Side-chain swaps in a minibinder against a fungal cytochrome domain protein

The target is a cellobiose dehydrogenase-like cytochrome domain-containing protein from leotiomyceta.

Target sequence: MRWTSSVLWAAAAAMVGVDSVAGQTTTVLDRETGFTFSSYAGKYNLGTNPIQLRVAVPSDARSNEAYDAVVQIVAPREVGWVGLAWGGGMTFNPLTVAYAGGQNVMISSRWATQHAAPAMYNGASFQVFRTGTRVNGTHWQITAKCTGCTSYQARSGGGTTYVRPQAMNRLAFASARQGPSQPVSNTSAIPYHDVHQYWNHDFSAAGNPNFAALVQRNLG

Starting binder: MDEYLNKLMEYFDEIPNPSLKELEFFYNALKKYRKEKENEKISEFEQEQMDRFQKELENLIKEKQ

All structures and binding effects described here are computed, not measured.

The first design carries D2S. Asp2, in the loop that begins the binder, has no lasting contact with the target. With the swap, predicted binding is stronger, and this design becomes the running best. Ser2 grazes the target's Val18, Asp19, Ser20 and Val21, while the binder's Arg52 loses a hydrogen bond to the backbone of target Tyr162. Removing a negative charge near Asp19 may ease the approach, though such light contacts leave the reason uncertain.

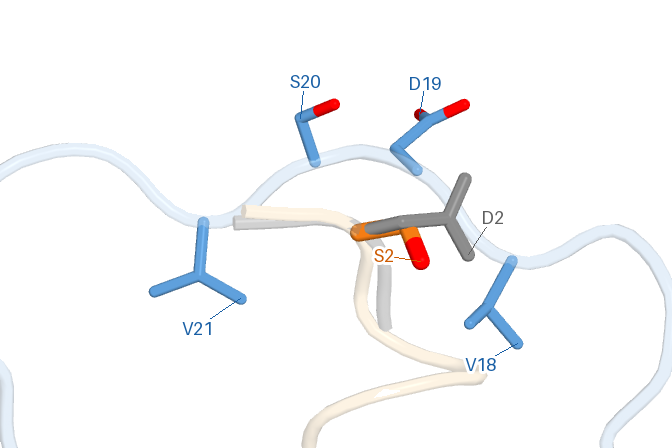
D2S beside target Val18, Asp19, Ser20 and Val21 (blue), with the old side chain (gray) overlaid on the new pose and the new side chain in orange. The close-ups each come from a single predicted structure, whose polar contacts are dashed; the description keeps to bonds found in a majority of the models.

E10I changes the binder's first helix, where Glu10 rests against the target's Tyr198. The swap is predicted to diminish binding sharply, and the complex no longer has a reliable arrangement. A short, branched hydrocarbon probably cannot replace a flexible side chain that both lies along the ring and ends in a charge.

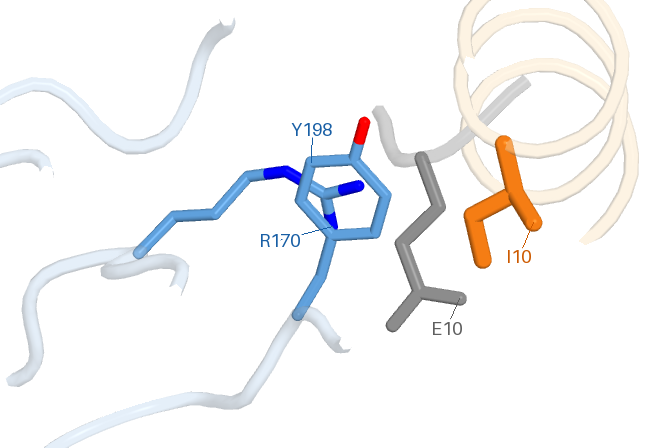
E10I with target Arg170 and Tyr198.

One turn along, the binder's Glu14 forms a hydrogen bond with target His196, and E14L puts leucine in its place. The result is a far poorer predicted binder, with no dependable placement on the target. Leucine's side chain cannot form hydrogen bonds, which suggests that the histidine needs a polar partner.

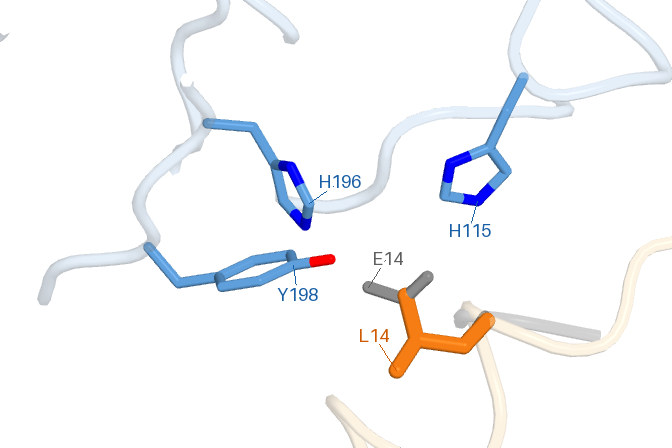
E14L, laid onto the earlier pose, near target His115, His196 and Tyr198.

R52K lies in the binder's third helix, where Arg52 lightly touches the target's Tyr152, Thr161 and Tyr162. Predicted binding is weaker. The binder shifts position, and Lys52 brushes only Thr161. Since the positive charge is preserved, the likely loss is arginine's reach and its broad, flat guanidinium group.

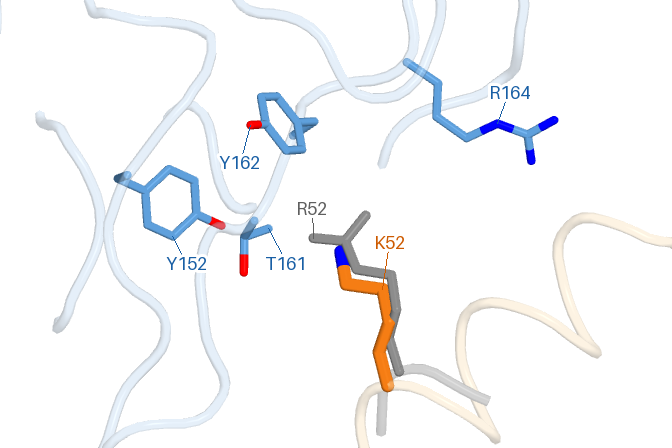
R52K among target Tyr152, Thr161, Tyr162 and Arg164.

N6W replaces the binder's Asn6, which is hydrogen-bonded to target Arg170 in the starting complex. Predicted binding is much weaker than for the running best, and no convincing pose emerges. The large indole ring may crowd a site that accommodates a small, neutral amide.

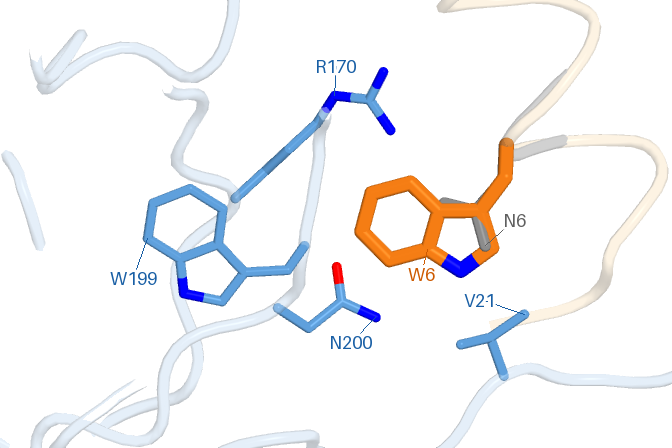
N6W, superposed on the earlier pose, with target Val21, Arg170, Trp199 and Asn200.

The neighboring Lys7 of the binder leans on the target's Met15, and the next design carries K7Q. This swap is predicted to diminish binding greatly, leaving the binder's position in doubt. Glutamine has a shorter hydrocarbon stem to lay against methionine and also lacks the charge, so either difference could be responsible.

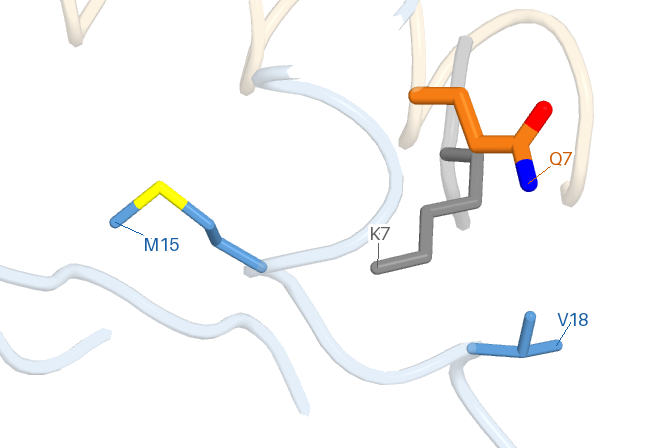
K7Q beside target Met15 and Val18.

E22D shortens a side chain in the binder's second helix, at a position with no persistent hold on the target. The design is a much poorer predicted binder. Asp22 makes no steady contact either, so the contacts do not explain the result. Aspartate's lower tendency to form helices is one possibility.

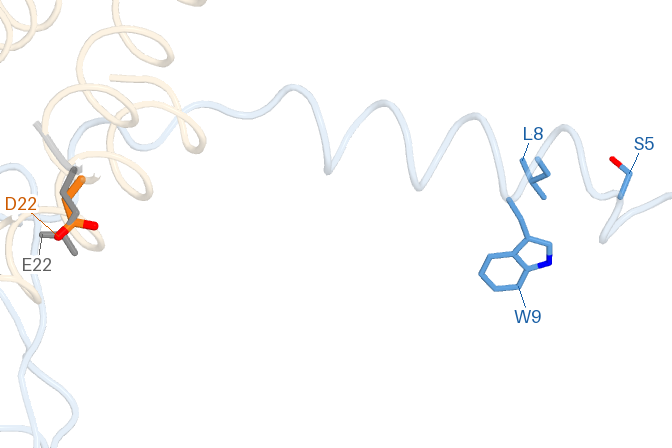
E22D with target Ser5, Leu8 and Trp9.

Near the end of the third helix, the binder's Leu60 nestles against target Arg155 and Ser156. With L60N, predicted binding is far weaker, and the complex cannot be modelled with confidence. Leucine probably covers the nonpolar portions of these residues, a role poorly served by an amide that favors water.

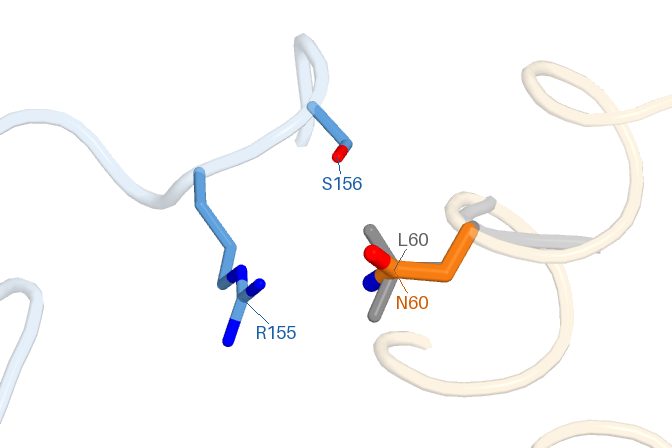
L60N, placed on the earlier pose, next to target Arg155 and Ser156.

E10D returns to the binder's Glu10 and its contact with target Tyr198, keeping the charge but removing a methylene group. Predicted binding is again much weaker. Asp10 still meets Tyr198, but the pose moves. The binder's Asp13 gains a hydrogen bond to target Thr91 and stops packing against Tyr198, and the binder's Pro16 loses its packing with Thr91. Together with the isoleucine result, this suggests that the position needs glutamate's length as well as its polar tip.

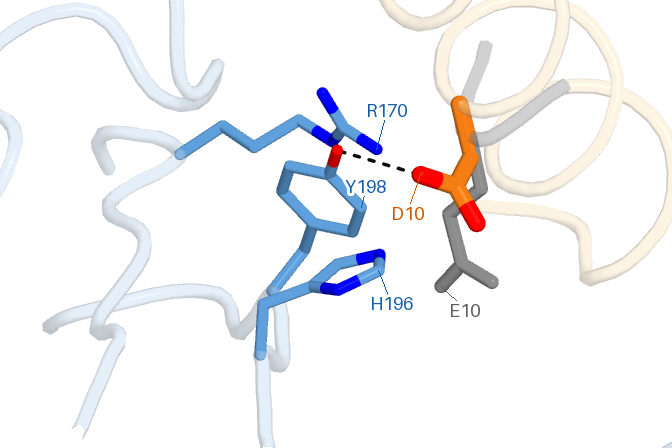
E10D with target Arg170, His196 and Tyr198.

D13L alters a closely connected residue. The binder's Asp13 sits against target Gly89, Met90 and Tyr198, hydrogen-bonds to the Met90 backbone and to Tyr198, and uses its own backbone to bond with His115. The swap is predicted to diminish binding severely, and no trustworthy pose remains. Leucine is of broadly similar shape but has no side-chain oxygens, so it would probably leave the target's polar groups covered and unpaired.

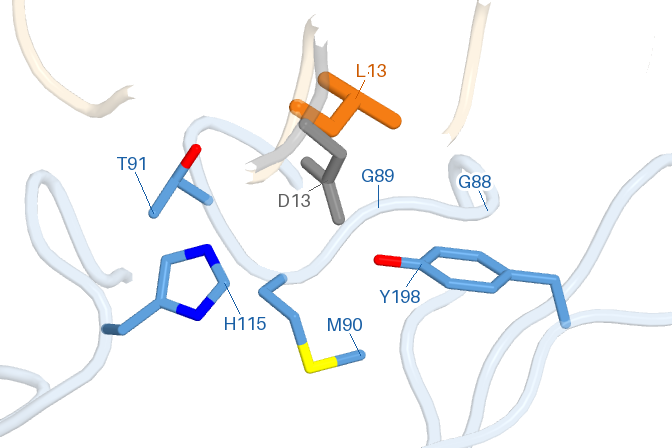
D13L, overlaid on the earlier pose, among target Gly89, Met90, Thr91, His115 and Tyr198.

Y4A removes the ring of the binder's Tyr4, which lies against target Met15. Predicted binding is essentially unchanged, and the running best keeps its tyrosine. Ala4 just grazes the target's Ala14. The aromatic contact appears to contribute little in this design.

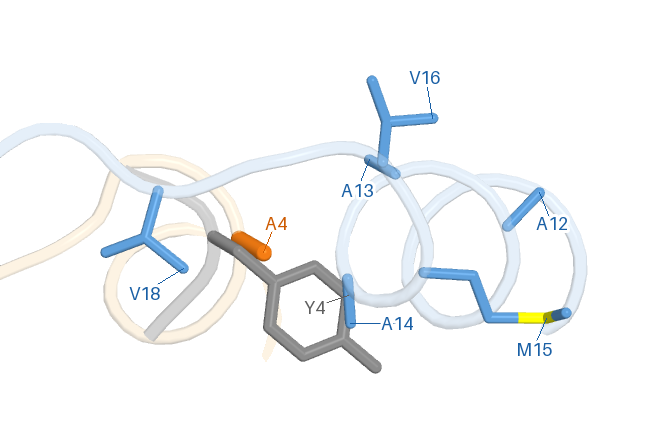
Y4A near target Ala13, Ala14, Met15 and Val18.

E10P places proline where the binder's Glu10 meets target Tyr198. This is a far poorer predicted binder, without a well-defined docking position. Like isoleucine and aspartate, proline cannot hold a carboxylate at glutamate's distance from the backbone. It also lacks the backbone NH that a helix normally uses, and may distort the segment carrying the binder's Asp13 and Glu14.

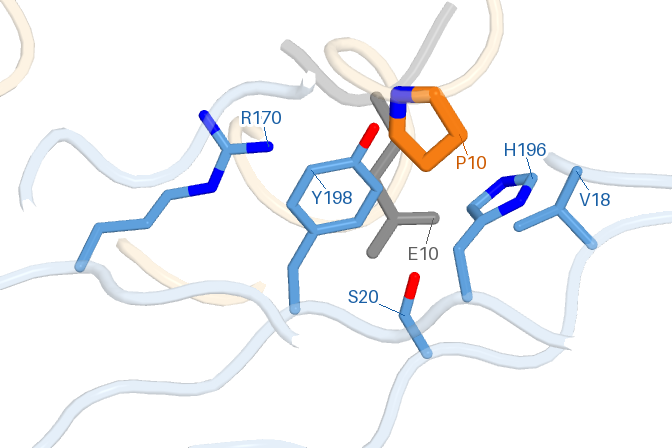
E10P with target Arg170, His196 and Tyr198.

M9L exchanges one nonpolar side chain for another where the binder's Met9 presses against target Arg170. The swap is predicted to boost binding, and the design, now carrying D2S+M9L, becomes the running best. Leu9 keeps the contact with Arg170. Elsewhere, the binder's Tyr4 settles against target Ala13 and Ala14, and its Tyr11 gains a hydrogen bond to target Trp9. Leucine is less flexible than methionine and favors helices, so it may offer the arginine a steadier surface.

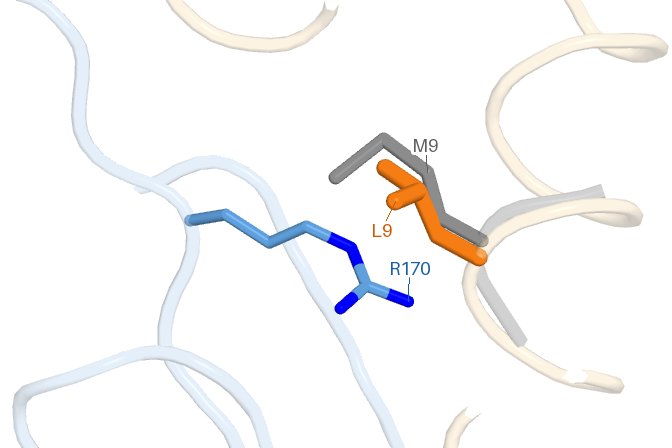
M9L against target Arg170.

E56D shortens the binder's Glu56, which forms a salt bridge with target Arg155. Predicted binding is much weaker than for the new running best. Asp56 instead touches and hydrogen-bonds to target Ser156. The binder's Tyr4 also parts from target Ala13, and its Tyr11 from target Trp9. The shorter acid seems unable to reach the arginine, and a bond to serine apparently does not compensate.

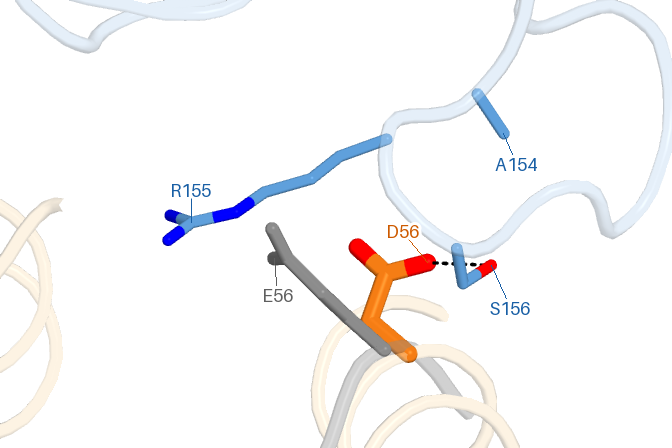
E56D beside target Ala154, Arg155 and Ser156.

N6E introduces a charge at the binder's Asn6, which in the running best only skims target Val21 and Arg170. The design is a poorer predicted binder. Glu6 finds a hydrogen bond to target Asn200, but the binder's Tyr4 loses contact with target Ala13 and its Tyr11 loses the hydrogen bond to target Trp9. The cost of drawing a charged group partly out of water may exceed what the new bond returns.

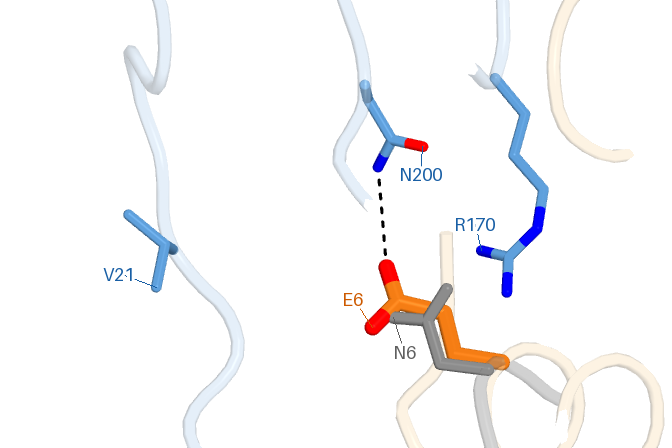
N6E with target Val21, Arg170 and Asn200.

Q49E converts an amide to an acid at the binder's Gln49, which is in slight contact with target Arg170. Predicted binding stays about level, and the swap is not carried forward. Glu49 forms a salt bridge with target Arg164. The binder's Arg52, which in the running best again bonds to the backbone of target Tyr162, switches to that of Gly87, and the binder's Tyr4 leaves target Ala13. Gains and losses may cancel, and Arg164 already has a partner in the binder's Glu48.

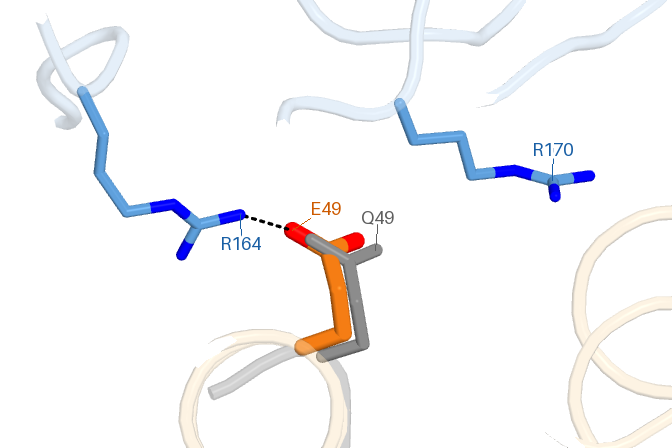
Q49E with target Arg164 and Arg170.

E24L changes the binder's Glu24, a second-helix residue with no regular target contact. The design is neither a better nor a poorer predicted binder, and the running best stands. Leu24 also stays clear of the target. The binder's Tyr4 loses target Ala13 and its Tyr11 loses target Trp9, which suggests that these contacts are dispensable and unlikely by themselves to explain the other outcomes.

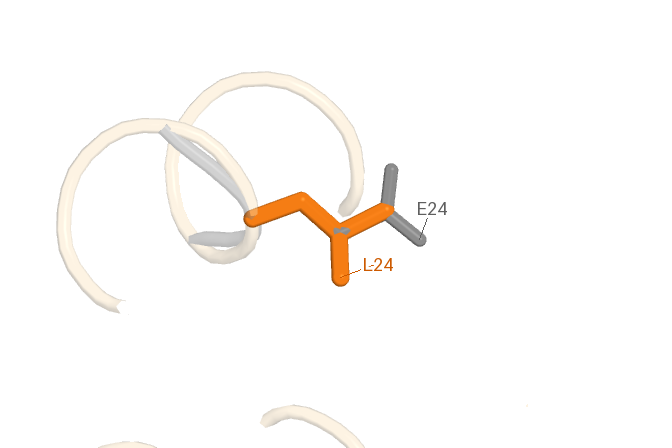
E24L, with the old binder overlaid on the new pose and no target residue close enough to be drawn.

N6D gives the binder's Asn6, lightly touching target Val21 and Arg170, a negative charge with almost no change in size. This swap is predicted to diminish binding. Asp6 makes a salt bridge with Arg170, while the binder's Tyr11 loses its hydrogen bond to target Trp9. With tryptophan and both acids faring worse than asparagine, the site seems to prefer a small, neutral side chain, even when an ion pair is available.

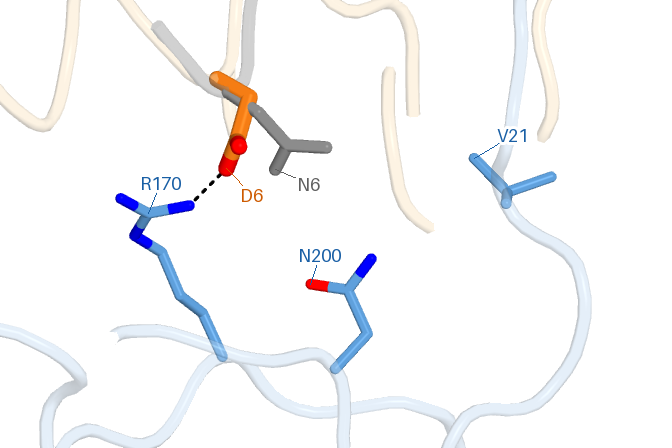
N6D with target Val21, Arg170 and Asn200.

The best design overall is D2S+M9L. Its predicted binding is much stronger than that of the starting binder, and its interface is modelled with confidence.

Final binder: MSEYLNKLLEYFDEIPNPSLKELEFFYNALKKYRKEKENEKISEFEQEQMDRFQKELENLIKEKQ

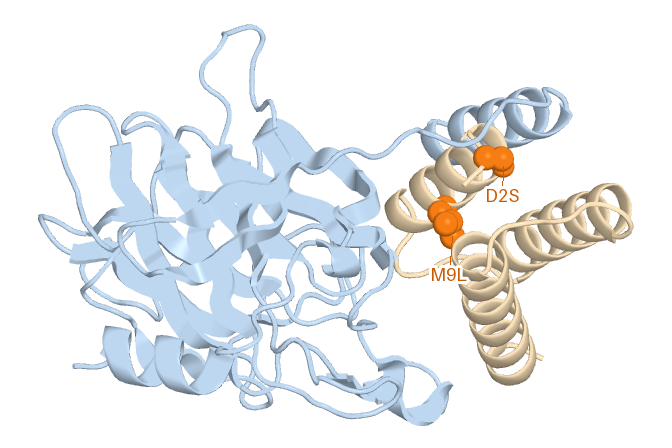
The final complex, with the target in pale blue, the binder in pale orange and the side chains of D2S+M9L as orange spheres.

The predictions favor a binder whose first helix presents precisely sized acids: Glu10 against target Tyr198, Asp13 bonded to Tyr198 and the Met90 backbone, and Glu14 paired with His196. Around them, they favor serine at binder position 2, a small neutral amide at 6, lysine at 7 and leucine at 9 against target Arg170. On the third helix, the preferred residues are arginine at 52 near target Tyr162, and a full-length glutamate at 56 and a nonpolar leucine at 60, both engaging target Arg155. The binder's Glu22, which rests on target Trp3 in the final model, is also preferred to aspartate.

The binder's Pro16 against target Thr91, Gln114 and His115, Phe45 against Met168, Asn169, Arg170 and Asn200, and Glu48 paired with Arg164 also belong to the modelled interface, but their requirements are untested. Binder positions 4, 24 and 49 tolerate the swaps tried. The predictions disfavor shortening the glutamates at 10, 22 and 56, replacing the first helix's interface acids with nonpolar residues, and adding bulk or negative charge at position 6. An extra salt bridge or hydrogen bond is not in itself enough to make predicted binding to this target stronger.